User: The target is an HTH hxlR-type domain-containing protein.

Target sequence: MDVKNSCDDPCPIARSLAVAGDAWSILILRDAHAGIARFDQFRKSLGIAPTMLTRRLAALTEEGLLEKRRYSEHPPREEYLLTAAGRDFLPVLFMIGAWGRQYRGGGKLTRFFDAQTGTEIKAVAVDEITGAKIGTRPMRIVTPDES

Starting minibinder: GMTPEELKAAMYEVLHQIAKLNLENVTDEEEREFLREFIQAIEDGVDFTVDTLRSTMEWLWDEYVGWLGEEEREKFEKLAYRFTELYEEYERQQ

Predicted structure:
């Protein structure tokens, strides 16, 4: 299935996967939220093949999750900085992590703490209107009418 | 002057030379495989965007320039300067 064509899908999940639906893109976004911005830093952190990294950084930039900032001219080298859309991906990463901790746990895992309170962050998804955890109330799905 | 197509072809050629230079000097087998893969992609005619060529130059510079002996480093630096000239002219024309 061509993930690129999912950008016109009425399903918001499918649209999200068209821009961030592979493992390397997710891990790059994780590293960017940790402050990694340069090609060599991503390479060292991920162990990703260089040609794959060039393609994934370009794709994330084209899709508006990262933006380039030139930091060296000879040769031309870029930092890859989170855009507003990229920064807003952080809760998605936390929910992926929460699921992974629950169902793929074992051994020592990375922990995240609120820097002001010193308490460990426990990520949950809630409905903004009801305050209920997603998945605890009945759900009805409505798709747009199409001819 | 050179057309955008000629500039892109010249950028490929410069990166090809840099990759081959480093293949002759790198001993780590995983790094050698990355270099071979890139060389093979160029020789197979894979169409890269110019931004991908720029980031490839960045990869090769970051990974290898600091490990070369003086003679090889001088060659690499001249090629990187040539790449930069080609890239900046390409961008000027866009």
């Amino acid at each position: 299935m061509d993930v690129k064509n999912s950008c016109d899908d009425p399903c918001p999940i499918a649209r999200s996967l068209a821009v961030a639906g592979d493992a390397w893109s997710i891990l790059i976004l994780r590293d960017a939220h940790a402050g990694i911005a340069r090609f060599d830093q991503f390479r060292k952190s991920l162990g990703i093949a260089p040609t794959m990294l060039t393609r994934r950084l370009a794709a994330l930039t084209e899709e508006g999750l990262l933006e380039k900032r030139r930091y060296s001219e000879h040769p031309p080298r870029e930092e890859y900085l989170l855009t507003a859309a990229g920064r807003d991906f952080l809760p998605v990463l936390f929910m992926i992590g929460a699921w992974g901790r629950q169902y793929r746990g074992g051994g020592k895992l990375t922990r995240f703490f609120d820097a002001q309170t010193g308490t460990e962050i426990k990520a949950v998804a809630v409905d903004e209107i009801t305050g209920a955890k997603i998945g605890t109330r009945p759900m009805r799905i409505v798709t747009p009418d199409e001819s | 002057g050179m057309t955008p197509e000629e500039l892109k072809a010249a950028m490929y050629e410069v990166l090809h030379q840099i990759a081959k230079l480093n293949l002759e000097n790198v001993t780590d087998e995983e790094e050698r495989e990355f270099l071979r893969e890139f060389i093979q992609a160029i020789e197979d005619g894979v169409d890269f965007t110019v931004d991908t060529l720029r980031s490839t130059m960045e990869w090769l510079w970051d990974e290898y320039v600091g490990w070369l002996g003086e003679e090889e480093r001088e060659k690499f630096e001249k090629l990187a300067y040539r790449f930069t000239e080609l890239y900046e002219e390409y961008e000027r024309q866009q």

Reply: All structures and binding effects discussed here are predicted, not measured.

User: The first candidate is S55→V/E58→D, in the binder's third helix. S55 rests on target T54, and E58 on target F39 and R77. What happens?

Reply: Predicted affinity increases, and both substitutions are kept. V55 nestles among target F39, T54, L57, A58 and Y80, while D58 hydrogen-bonds to Y80 and the target's E78 backbone. Valine plausibly suits this largely nonpolar patch, but neither substitution can be credited alone.

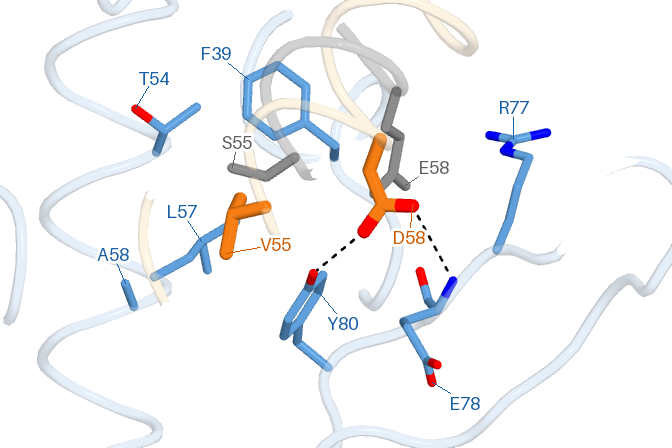
S55→V/E58→D near target F39, T54 and Y80, with old side chains gray, new ones orange and target residues blue. In every panel, a dashed line is a polar contact in that particular model; the text counts only contacts that most of the models share.

User: In the best design so far, binder M57 has no consistent target contact. What about M57→L?

Reply: It is expected to enhance affinity and is carried forward. Leucine only grazes target P76, so the contacts hardly explain the gain.

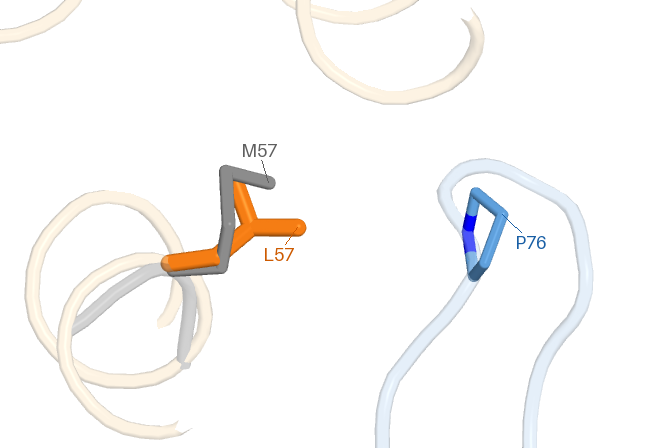
M57→L beside target P76.

User: Binder R54 lies against target E78, forming a salt bridge, with target R70 nearby. How does R54→K fare?

Reply: Predicted affinity decreases sharply, so arginine stays. Lysine keeps the same contacts, leaving the loss unexplained, though positive charge alone appears insufficient.

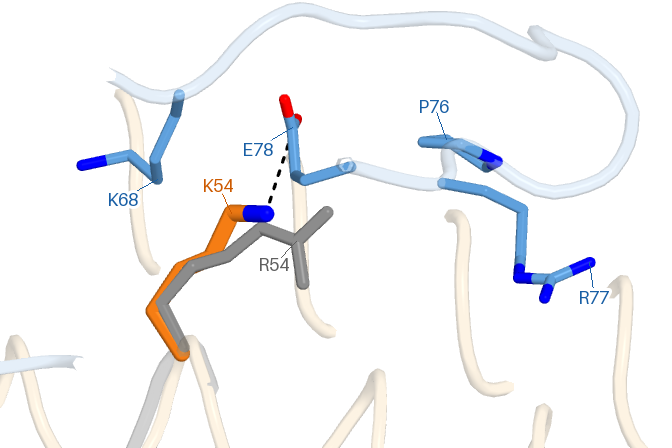
R54→K with target K68 and E78.

User: F34, in the binder's second helix, touches target A49 and P50. What does F34→R do?

Reply: This is expected to reduce affinity and is set aside. Arginine retains P50 but loses A49, and sits near target R43, which probably repels it.

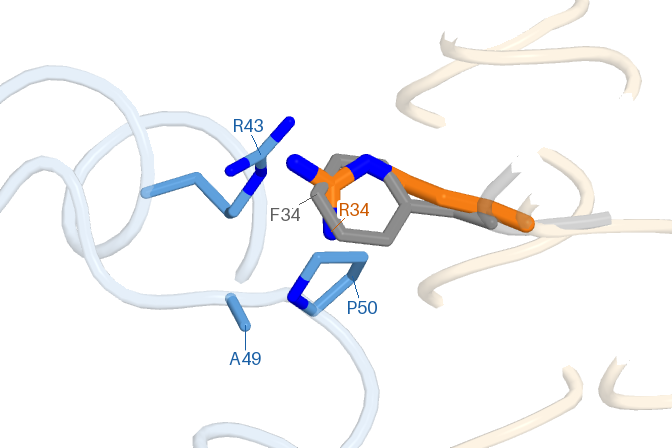
F34→R near target R43, A49 and P50.

User: And D62→R? This third-helix aspartate touches target D40, despite their like charges, and forms a salt bridge with target R77.

Reply: Predicted affinity decreases greatly, and D62 is retained. The candidate cannot be placed reliably on the target; reversing the charge may turn attraction to R77 into repulsion.

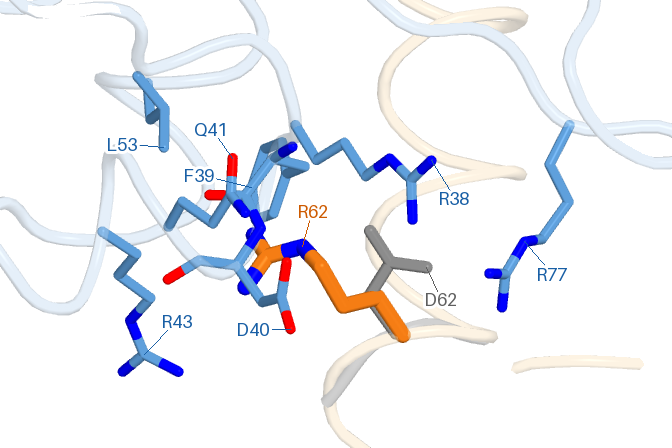
D62→R laid onto the earlier design's pose, near target D40, R43 and R77.

User: F48, in a binder loop, makes no lasting target contact. Does F48→Y matter?

Reply: Predicted affinity is essentially unchanged, so F48 stays. Tyrosine just brushes target R55, probably too lightly to help.

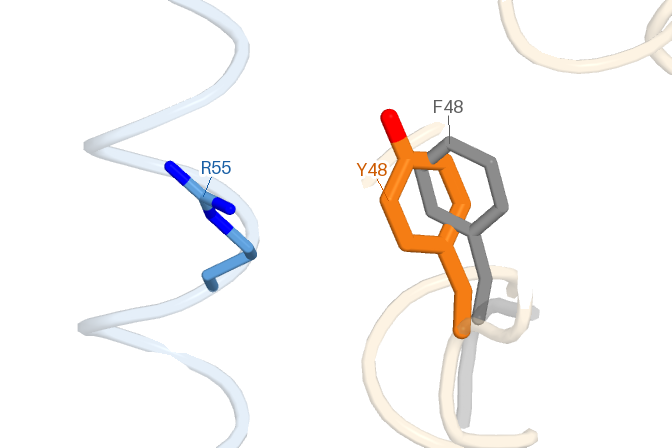
F48→Y beside target R55.

User: Third-helix E63 leans on target R43 and forms a salt bridge with it. What follows from E63→W?

Reply: It is expected to reduce affinity substantially and is dropped. No dependable binding arrangement emerges, possibly because the bulky, neutral ring cannot replace the charge pair.

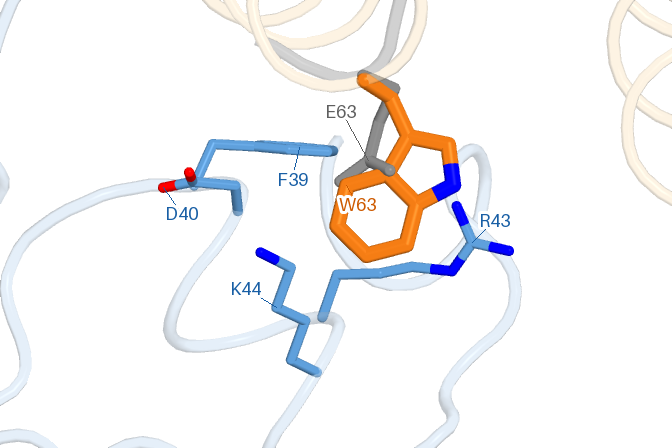
E63→W near target D40, R43 and K44.

User: Consider E77→H/Y81→R in the binder's fourth helix. E77 touches target P75, while Y81 rests on target P76 and hydrogen-bonds to the target's H74 and E73 backbone.

Reply: Predicted affinity decreases steeply, and neither substitution is kept. The binder's placement becomes uncertain. Its hold on this target loop may be disrupted, but the candidate does not separate the two effects.

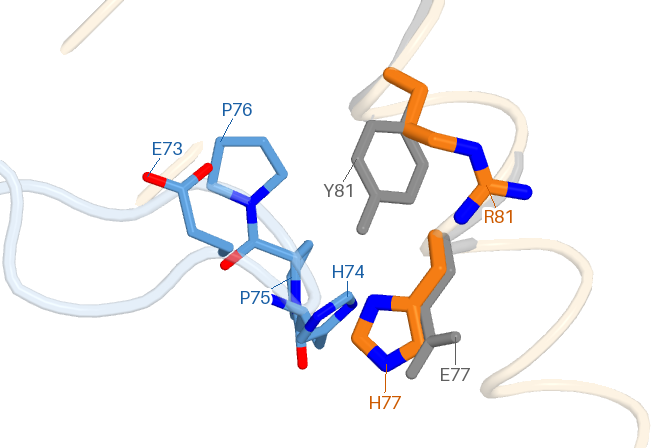
E77→H/Y81→R laid onto the earlier design's pose, beside target E73 through P76.

User: What about R54→K/E63→Y, replacing the binder's salt-bridge partners for target E78 and R43?

Reply: Together they are expected to reduce affinity greatly, so the best design so far stands. The modelled complex is too uncertain to assign contacts. R54→K already fares badly alone, so tyrosine's share is unknown.

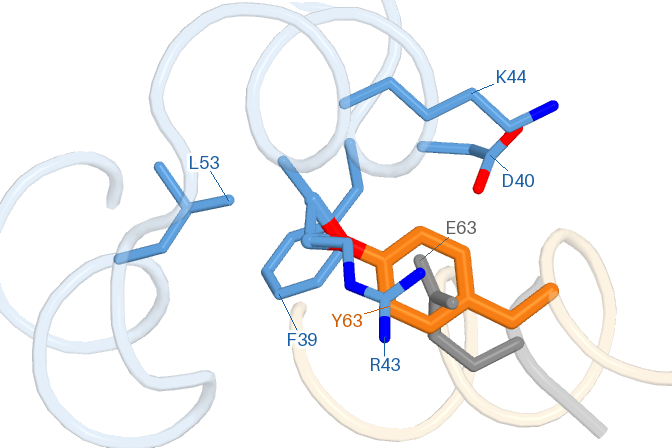
E63→Y near target D40, R43 and K44.

User: Returning to binder F34, against target A49 and P50, how does F34→H compare?

Reply: Predicted affinity holds about level, and phenylalanine remains. Histidine touches P50 and hydrogen-bonds to target R43. A largely neutral ring seems acceptable where positively charged arginine is not.

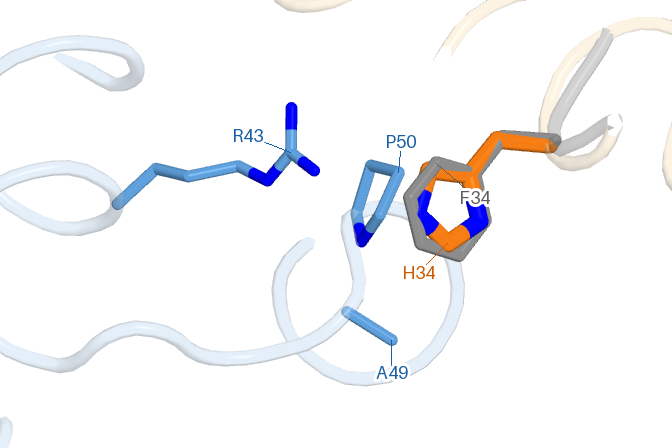
F34→H with target R43, A49 and P50.

User: Binder Y81 engages target E73, H74 and P76. What is the effect of Y81→E?

Reply: A large decrease in affinity is predicted, so tyrosine stays. Glutamate scarcely reaches H74 and loses the hydrogen bonds and P76 contact, suggesting that this loop favors tyrosine's ring and hydroxyl.

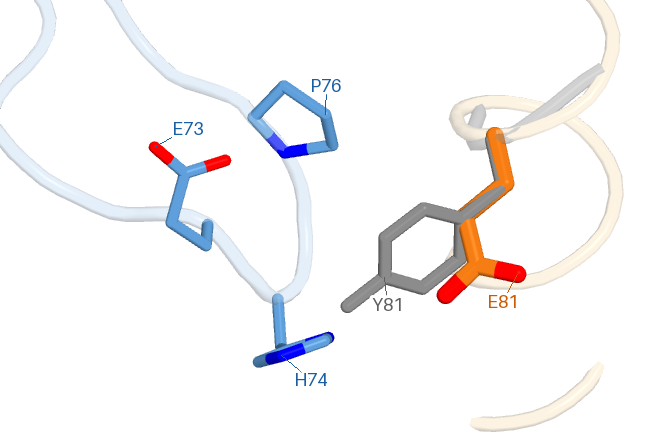
Y81→E beside target E73, H74 and P76.

User: Binder V55 sits among target F39, T54, L57, A58 and Y80. And V55→N?

Reply: Predicted affinity decreases markedly, and valine is retained. No convincing bound position is found. Burying a polar amide in this mostly nonpolar patch is probably costly.

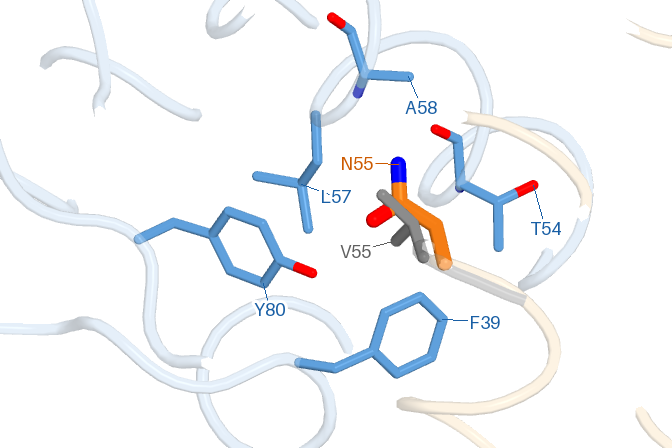
V55→N laid onto the earlier design's pose, among target F39, L57 and Y80.

User: D51, early in the binder's third helix, touches target A58 near the negatively charged target E62. What does D51→M bring?

Reply: It is expected to enhance affinity and joins the best design so far. Methionine lies across target A58, T61, E62 and K68, and binder T49 now nestles against E62. Broader packing and relief of repulsion may both contribute.

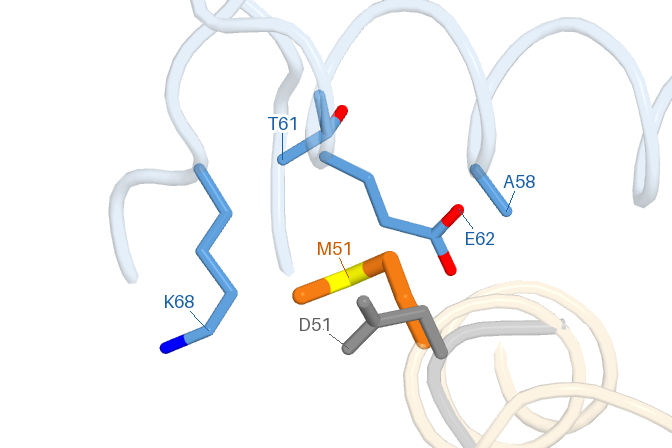
D51→M with target A58, T61, E62 and K68.

User: With that methionine against target A58, T61, E62 and K68, how does M51→K do?

Reply: Predicted affinity decreases sharply, so methionine remains. Lysine only skims A58 and E62, while binder T49 loses E62 and binder D58 loses its hydrogen bond to target E78. Packing therefore seems more important here than complementing E62's charge.

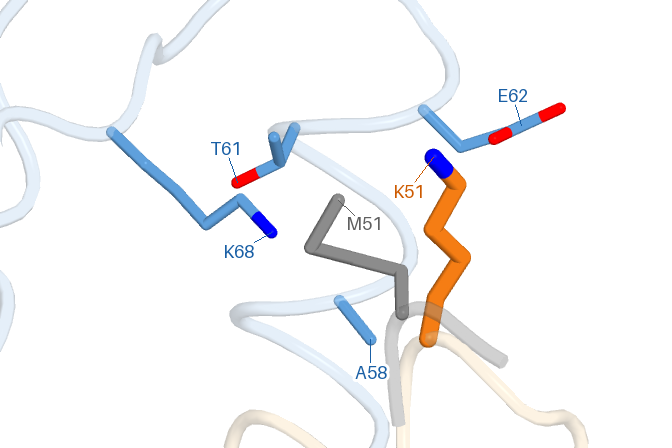
M51→K with target A58, T61, E62 and K68.

User: Binder E77 rests on target P75. What if E77→D shortens it?

Reply: Little change in affinity is expected, and E77 stays. Aspartate touches target H74 instead, and binder Y81 loses its loop contacts. The contacts do not explain why that loss is tolerated here, unlike with Y81→E.

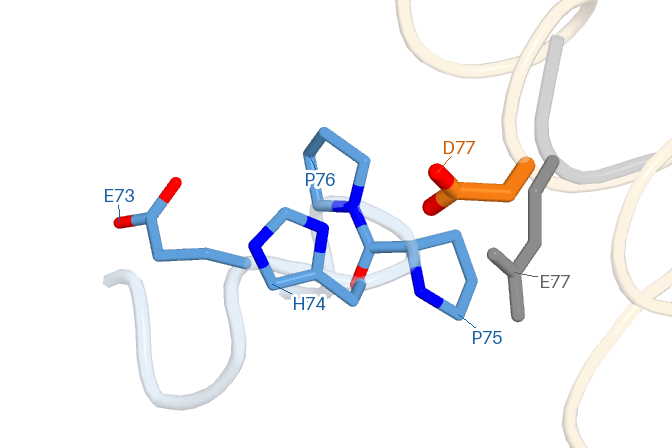
E77→D beside target H74, P75 and P76.

User: Which design comes out best, and what does this target want?

Reply: The best carries D51→M/S55→V/M57→L/E58→D, which together are expected to enhance affinity greatly over the start.

Final sequence: GMTPEELKAAMYEVLHQIAKLNLENVTDEEEREFLREFIQAIEDGVDFTVMTLRVTLDWLWDEYVGWLGEEEREKFEKLAYRFTELYEEYERQQ

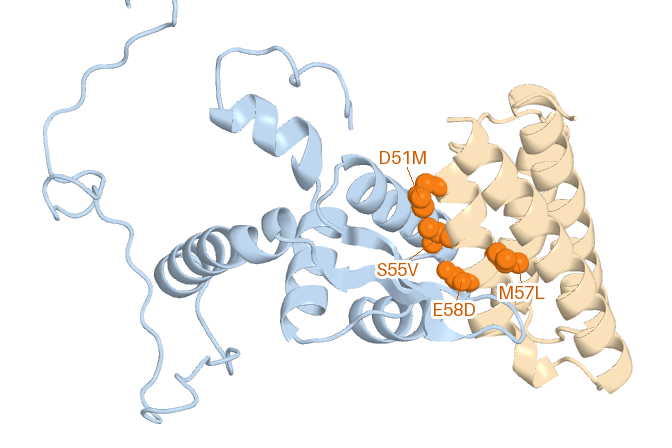
The final complex, with the target pale blue, the binder pale orange and the substituted side chains as orange spheres.

The predictions favor a third helix with nonpolar side chains at binder positions 51 and 55: methionine across target A58 and T61, and valine against target F39, L57 and Y80. Binder W59 also covers F39, though no candidate varies it. Leucine is preferred at 57, while D58 is supported only alongside V55.

Around this core, they favor binder R54 facing target E78, acidic side chains at binder 62 and 63, and binder Y81 against the target's E73–P76 loop. Binder position 34 accepts phenylalanine or histidine, and 77 accepts either acid.

In the binder, the predictions argue against lysine at 51 or 54, arginine at 34 or 62, asparagine at 55, tryptophan at 63 and glutamate at 81.